Target, a two-component system response regulator from Rhodocyclales: MSQTKTLTTERGTPLRLLVVVPEQEGESAVERHLARTAAPGCEVIGRAFTETQALHRYFQCVPDVVILDCAVVPEEPARLVGLLKRMAPGSCIIALVGAADSVAACAARALGADAVGLLDDLSGLLDKLAAADTV

Starting nanobody: QVQLQESGGGLVQPGGSLRLSCAASGFTVRKSIMRWYRQAPGEEREFVAFINRFSDSANYADSVKGRFTISRDNGKNTLYLQMNSLKPEDTAVYFCVAKISLNEDSWGQGTQVTVSS

Structure prediction before any mutation:
Amino acid sequence: MSQTKTLTTERGTPLRLLVVVPEQEGESAVERHLARTAAPGCEVIGRAFTETQALHRYFQCVPDVVILDCAVVPEEPARLVGLLKRMAPGSCIIALVGAADSVAACAARALGADAVGLLDDLSGLLDKLAAADTV
Amino acid sequence: QVQLQESGGGLVQPGGSLRLSCAASGFTVRKSIMRWYRQAPGEEREFVAFINRFSDSANYADSVKGRFTISRDNGKNTLYLQMNSLKPEDTAVYFCVAKISLNEDSWGQGTQVTVSS
Repeated sequence: MSQTKTLTTERGTPLRLLVVVPEQEGESAVERHLARTAAPGCEVIGRAFTETQALHRYFQCVPDVVILDCAVVPEEPARLVGLLKRMAPGSCIIALVGAADSVAACAARALGADAVGLLDDLSGLLDKLAAADTV
Repeated sequence: QVQLQESGGGLVQPGGSLRLSCAASGFTVRKSIMRWYRQAPGEEREFVAFINRFSDSANYADSVKGRFTISRDNGKNTLYLQMNSLKPEDTAVYFCVAKISLNEDSWGQGTQVTVSS
């Protein structure tokens, strides 16, 4: 059976994600988690391993959501949240932290992250951010 | 039920302007991820513009930057696309799209824009 007229735009548009994680070889744990739990509802369209790369890639990629692993800058966790919100007030940011009651989690909330959670929470956080306010 | 209804399309000469409206019901346009797409005959749908979920920050396809402006009026639960300096290449059916959930979008039926001398 030929699928010559399949239109990707008719099946829904994946959330376009920028993933900001510590540098490593191969896929990050965040990317593997997304592939298992949230695809095809999302697509990683860019990666960054530093705050400078993240800011550059944000304006280059124009993502729907930034997924920030706060371990990227462990000595100043969540600082990128503040930087992005200042430079792009409309940005949508999920901050991933090691523990819900950590300094990083508190900082991320204070700096304006749209959601904060653990890696295992990510698909649920994406569901919440994607959901329209239905009556 | 979630519904989107586009209006404001029509026939216009090159260089003219149109404002498209997308009236939404069954959900709140405020804090929703919304986009405009267009489809010319025989072509795939193409991205035109989107507006961020939490602010009026917007992004545009290169082909329309500087000419088109996306906006919304939360009091009227309506999304807009102001189209200026229209060109024949802008001829297409224009669709309003809302993300309802991670795996589900709602699409309007579309409104025809024709730019012809």

The starting binder covered the target's T9–L15 segment, its loops around G41, V62–D64 and G90, and its C-terminal helix and tail from L126 onward. Binder R35 formed a salt bridge with target D64, CDR2 lay against target V62 and G90, and binder L102 in CDR3 sat among target L15, A38 and L126.

All structures and binding outcomes described here came from computation rather than experiment. Residues are numbered sequentially along each chain, not by an antibody scheme, and belong to the binder unless labeled as the target's. Each mutant was built on the running best.

## Mutant 1

I33F, F54Y and N103R altered all three CDRs. I33 had grazed target L15, D64 and L129, F54 had rested on target D114 and L129, and N103 had hydrogen-bonded to the target G41 backbone. When these mutations were modeled, the complex was stabilized, and all were carried forward. F33 packed against target L15, D64, V65 and A130, R103 reached target T37 and A38, and Y54 lost its predecessor's packing. Better filling of the space around position 33 was a plausible, though not isolated, cause.

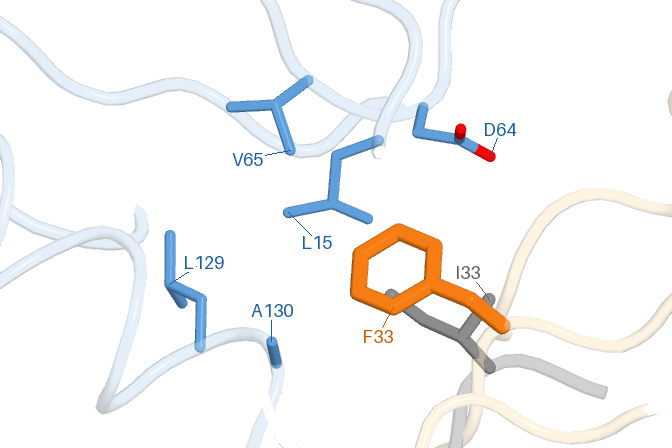
I33F beside target L15, D64, V65 and A130, with the old side chain gray, the new one orange and target residues blue. Dashes in these pictures mark polar contacts in a single prediction; the description keeps to bonds found in a majority of the models.

## Mutant 2

G26L and S106R changed residues that skimmed the target's C- and N-terminal segments, respectively, while F33S removed the ring against target L15 and V65. The combination likely disfavored complex formation severely and was discarded. No reliable pose emerged, possibly because serine left a hydrophobic space empty.

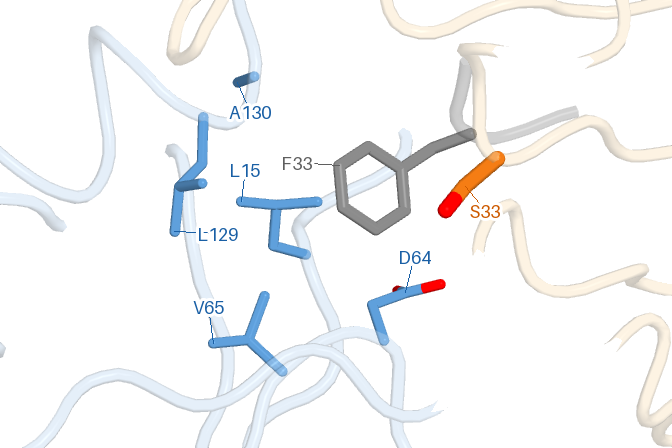
F33S laid onto the earlier pose, near target L15, D64 and V65.

## Mutant 3

F27W, L102Y and R103P replaced residues touching target A132, the L15/A38/L126 cluster and T37, respectively. So edited, the binder was predicted to bind far less strongly and was set aside. It could not be placed confidently. Tyrosine may have been too bulky for the leucine's site, or proline may have distorted CDR3.

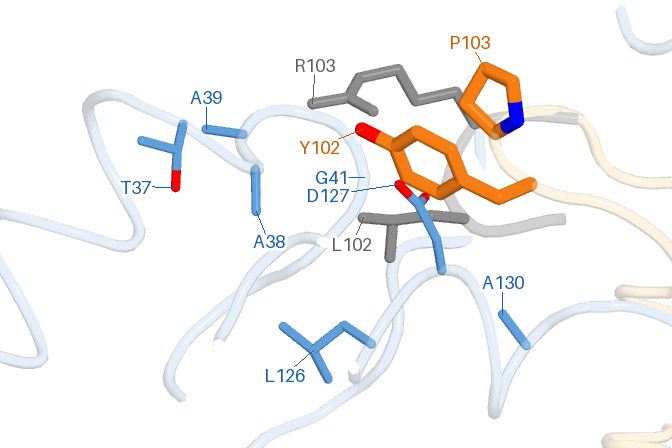
L102Y and R103P laid onto the earlier pose, near target T37, A38 and L126.

## Mutant 4

S55L and S101L replaced serines lying loosely against target G90 and A130/A131. Predicted binding held about level, and the running best was unchanged. L55 met target P89 and L101 met target A131, contacts perhaps too exposed to add much.

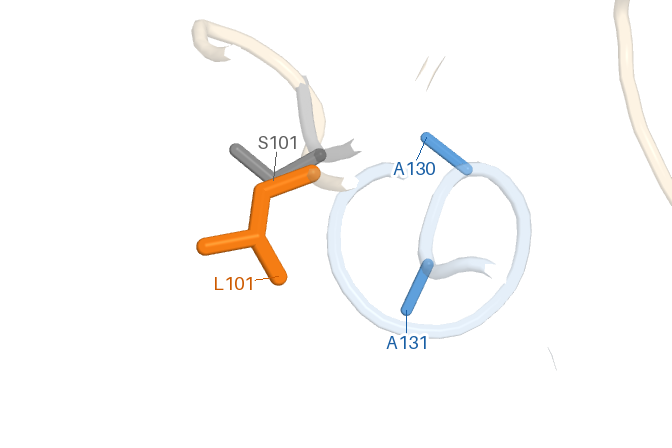
S101L beside target A130 and A131.

## Mutant 5

F50T and N52I altered CDR2, where F50 had leaned on target R16 and V62 and N52 had only brushed target Y58, V62 and P63. With both in place, the modeled binder appeared to outbind the running best and succeeded it. I52 now covered target V62, T50 made little contact, and N59 settled against target R16. Isoleucine plausibly suited the nonpolar valine better than asparagine had.

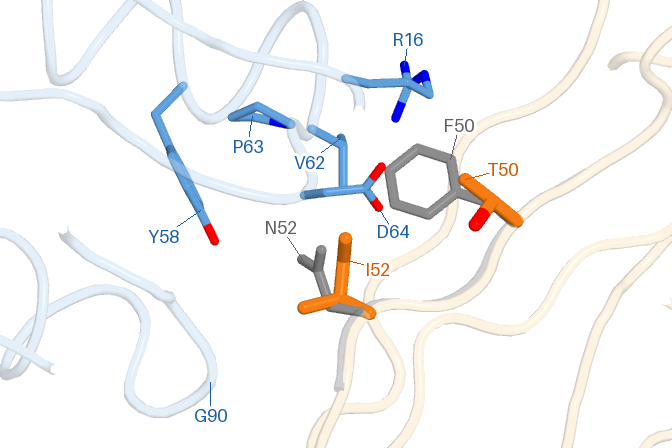
N52I and F50T near target R16, V62 and D64.

## Mutant 6

F33M replaced the ring against target L15 and V65, N59F a residue contacting target R16, C61 and V62, and S101D a serine near target D127. In the model, the complex was greatly destabilized, and the mutant was dropped. Without a dependable pose, lost ring packing and repulsion between the aspartates remained conjectures.

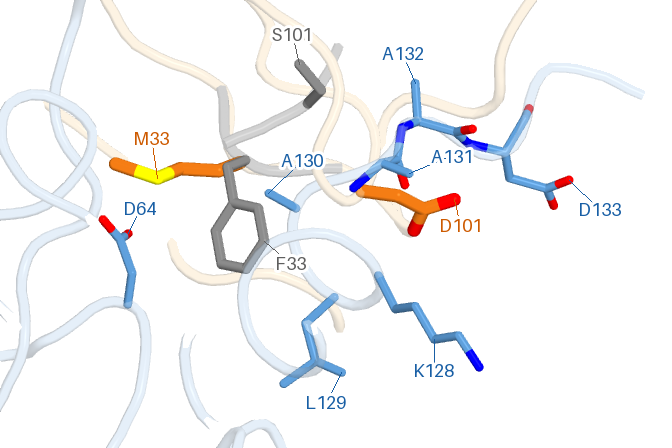
F33M and S101D laid onto the earlier pose, near target D64 and K128–D133.

## Mutant 7

F33M was next combined with I100T and L102V. F33 and L102 had shared target L15, and I100 had made a backbone hydrogen bond with target A132. The set likely disfavored complex formation strongly and was not kept. M33 no longer packed against target V65 or A130, V102 lost target A38, and T100 lost the backbone bond. The smaller side chains probably underfilled the site.

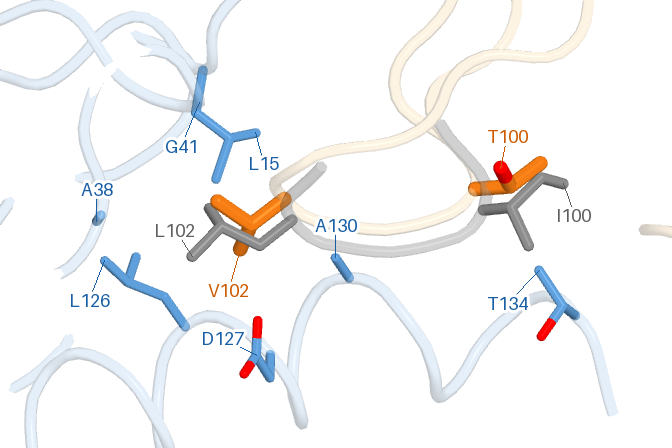
L102V and I100T near target L15, A38, L126 and A130.

## Mutant 8

F27V, F33L and T50S shrank three side chains. F33 had been well packed, whereas F27 had skimmed the target's tail and T50 target R16 and D64. The edited binder was expected to bind much less strongly and was discarded. L33 retained only target D64, V27 stayed marginal, and S50 had no consistent partner, again suggesting that the ring at 33 mattered.

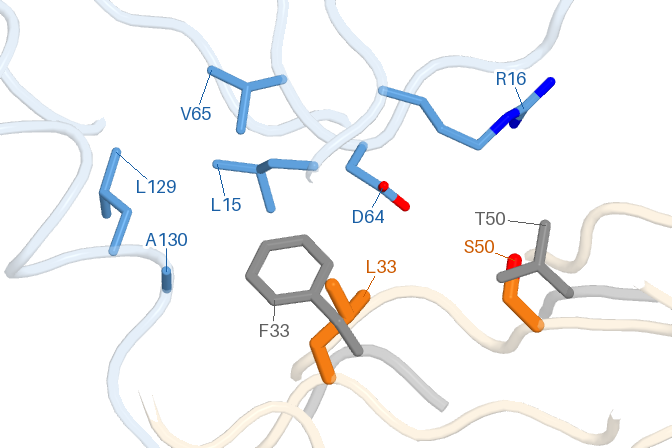
F33L and T50S near target L15, R16, D64 and V65.

## Mutant 9

Y54E and S57H changed CDR2 residues in faint contact with target G90 and V62, respectively. Computed binding worsened, and neither was retained. E54 remained peripheral and H57 gained packing against target A88, so the contacts did not explain the decline.

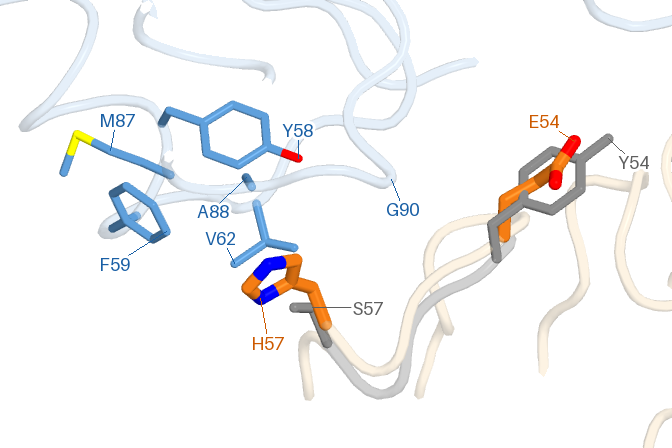
S57H and Y54E near target V62, A88 and G90.

## Mutant 10

F33I and T50F restored starting residues at a well-packed and a lightly engaged position, while I52M changed the partner of target V62. The modeled binder appeared to fall far short of the running best, which stood. No trustworthy pose was obtained, perhaps because the packing gained at 33 and 52 was undone.

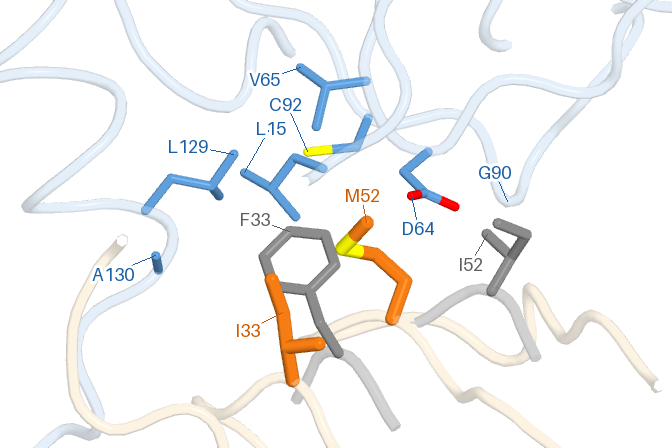
I52M and F33I near target L15, D64, V65 and G90.

## Mutant 11

T50L and Y54N altered residues grazing target R16/D64 and G90, and E104L replaced a CDR3 glutamate with no stable partner. When they were modeled, the complex was stabilized, and this mutant became the running best. The pose shifted, with L50 against target R16 and L104 against target T6 and T8, while N54 stayed peripheral. The backbones of R103 and L104 bonded to target T9, and that of L4 to target T4, although I100 lost its bond to target A132. Leucine at 104 may have helped engage the target's N-terminal strand by covering its threonine methyl groups.

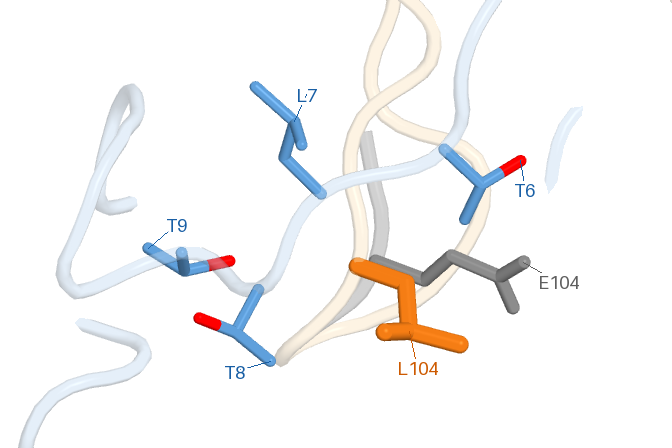
E104L beside target T6, L7, T8 and T9.

## Mutant 12

I100P and D105S altered CDR3, where I100 had rested on target T6 and D105 had bonded to the backbones of target L7 and T13. The pair likely disfavored complex formation heavily and was rejected. The target T6 and L7 contacts disappeared, as did the bonds from R103 to target T9, though S105 still reached target T13. Proline may have bent the loop away from the strand.

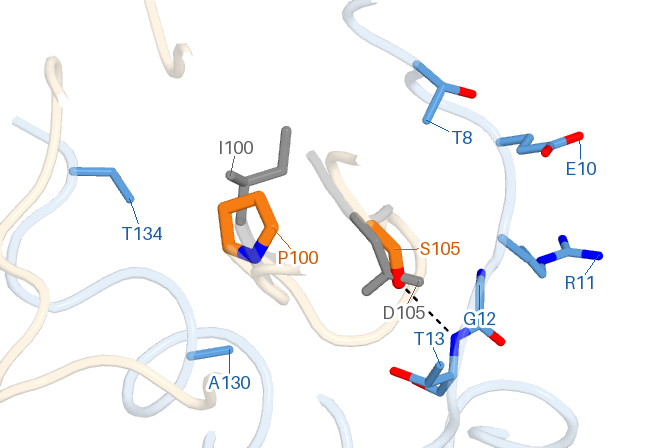
D105S and I100P near target G12, T13 and A130.

## Mutant 13

G26P and S32T changed CDR1 residues at the fringe of the target's tail, and S106L one beside target T4–T6. This binder was predicted to bind less strongly and was not adopted. The new side chains made little contact, but L4 and R103 lost their bonds to target T4 and T9, suggesting an indirect effect.

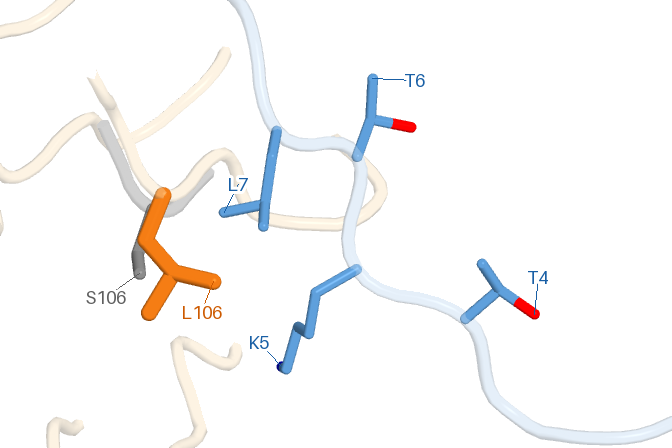
S106L beside target T4–L7.

## Mutant 14

F33I removed the ring against target L15 and V65, and R103S replaced an arginine bonded to target T9, T37 and A39. Predicted binding worsened sharply, leaving the running best in place. In a shifted pose, I33 kept only target D64, and S103 bonded instead to the target G12 backbone. Poorer filling and shorter reach could both have contributed.

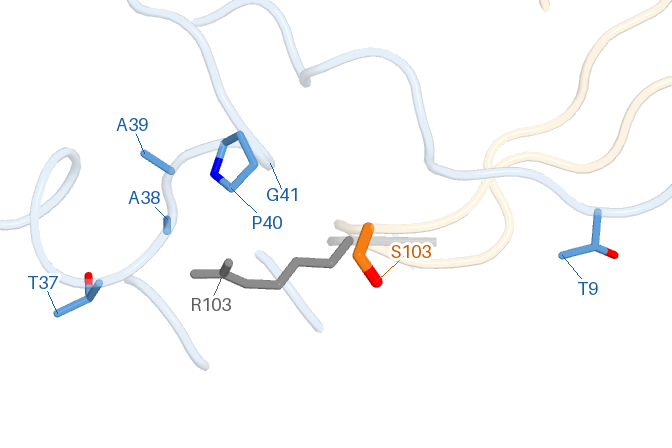
R103S near target T9 and T37–G41.

## Mutant 15

F27L, L50F and I100T replaced residues resting on target A132, R16 and T6, respectively. In the model, the binder appeared to underperform the running best by a wide margin and was dropped. The pose moved: F50 found target F59 and V62, but L27 disengaged and T100 only brushed target E10. The new aromatic contacts apparently could not offset the losses.

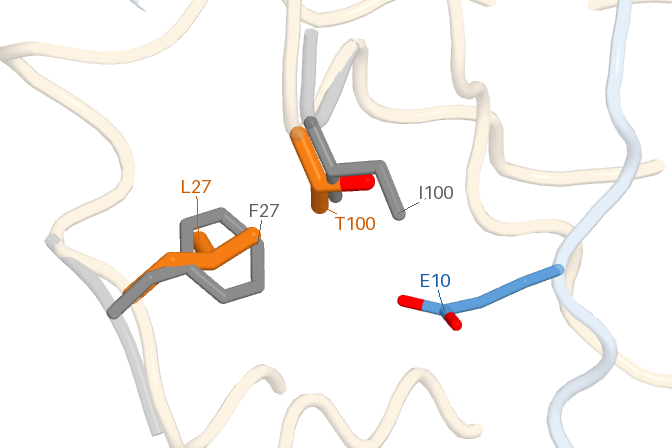
I100T and F27L with target E10, the old binder laid onto the new pose.

## Mutant 16

N54G and S101N changed residues loosely adjoining target G90 and D127/A130/A131, while I100E replaced a partner of target T6. The modeled complex was markedly destabilized, and the mutant was discarded. G54 and N101 stayed marginal, E100 lost target T6, and bonds to target T4 and T9 vanished. A charge at 100 was probably a poor substitute for nonpolar packing.

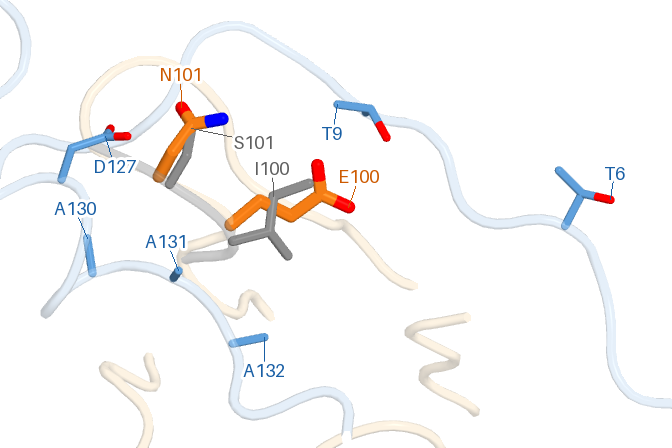
I100E and S101N near target T6, T9, D127 and A130.

## Mutant 17

F27I, L50Y and I52Y changed the partners of target A132, R16 and V62, respectively. Together they likely disfavored complex formation greatly and were not retained. I27 kept its contact, and Y50 and Y52 hydrogen-bonded to target V62 and Y58. However, F33 lost target V65 and R103 lost its backbone pairing with target T9, so the two rings may have displaced the binder.

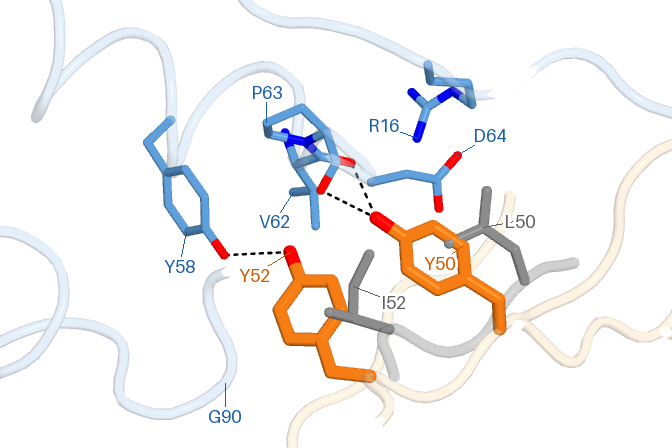
I52Y and L50Y near target R16, Y58 and V62.

## Mutant 18

L50Y, I52V and L104D replaced residues packed against target R16, V62 and T6/T8, respectively. The resulting binder was expected to bind less strongly and was set aside. Y50 added bonds to the backbones of target C61 and V62, but V52 and D104 made only glancing contacts. Lost nonpolar packing plausibly outweighed the new hydrogen bonds.

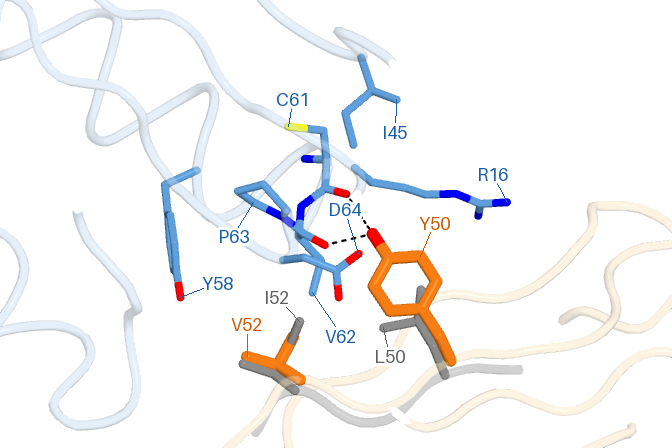
L50Y and I52V near target R16, C61 and V62.

## Final design and target preferences

Mutant 11 was the overall best and was predicted to bind far better than the starting nanobody. It carried I33F, F50L, N52I, F54N, N103R and E104L.

Final sequence: QVQLQESGGGLVQPGGSLRLSCAASGFTVRKSFMRWYRQAPGEEREFVALIIRNSDSANYADSVKGRFTISRDNGKNTLYLQMNSLKPEDTAVYFCVAKISLRLDSWGQGTQVTVSS

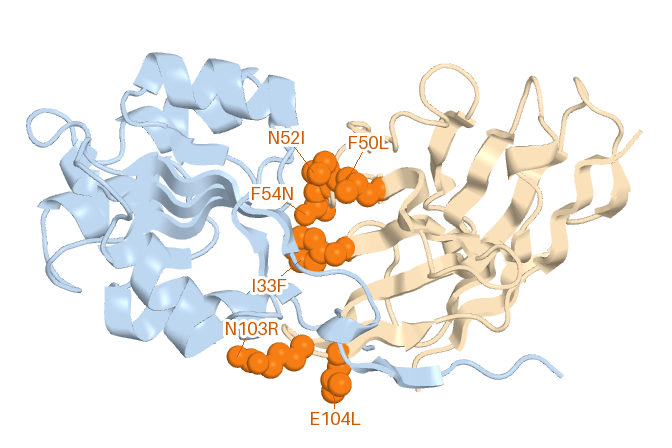
The final complex, with the target pale blue, the binder pale orange and side chains differing from the start as orange spheres.

Because mutations always came in groups, preferences at single positions remained inferences. The predictions favored a hydrophobic center, with phenylalanine at 33 and leucine at 102 both meeting target L15, beside the salt bridge from R35 to target D64. They also favored a CDR3 running along the target's N-terminal strand: aliphatic residues at 100 and 104 covered target T6 and T8, while the backbones of 103, 105 and 107 paired with target T9, L7 and K5. Arginine at 103 supplied a long hydrogen-bond donor for the backbone of target T37 and A39. At the flanks, leucine at 50 and isoleucine at 52 suited target R16 and V62, and F27, T28 and K31 held the target's tail.

The predictions argued against smaller or nonaromatic residues at 33, resizing 102, polar residues or proline at 100, acidic residues at 104, and aromatic bulk at 50 and 52. Added peripheral contacts did not compensate when the central packing or strand pairing was lost.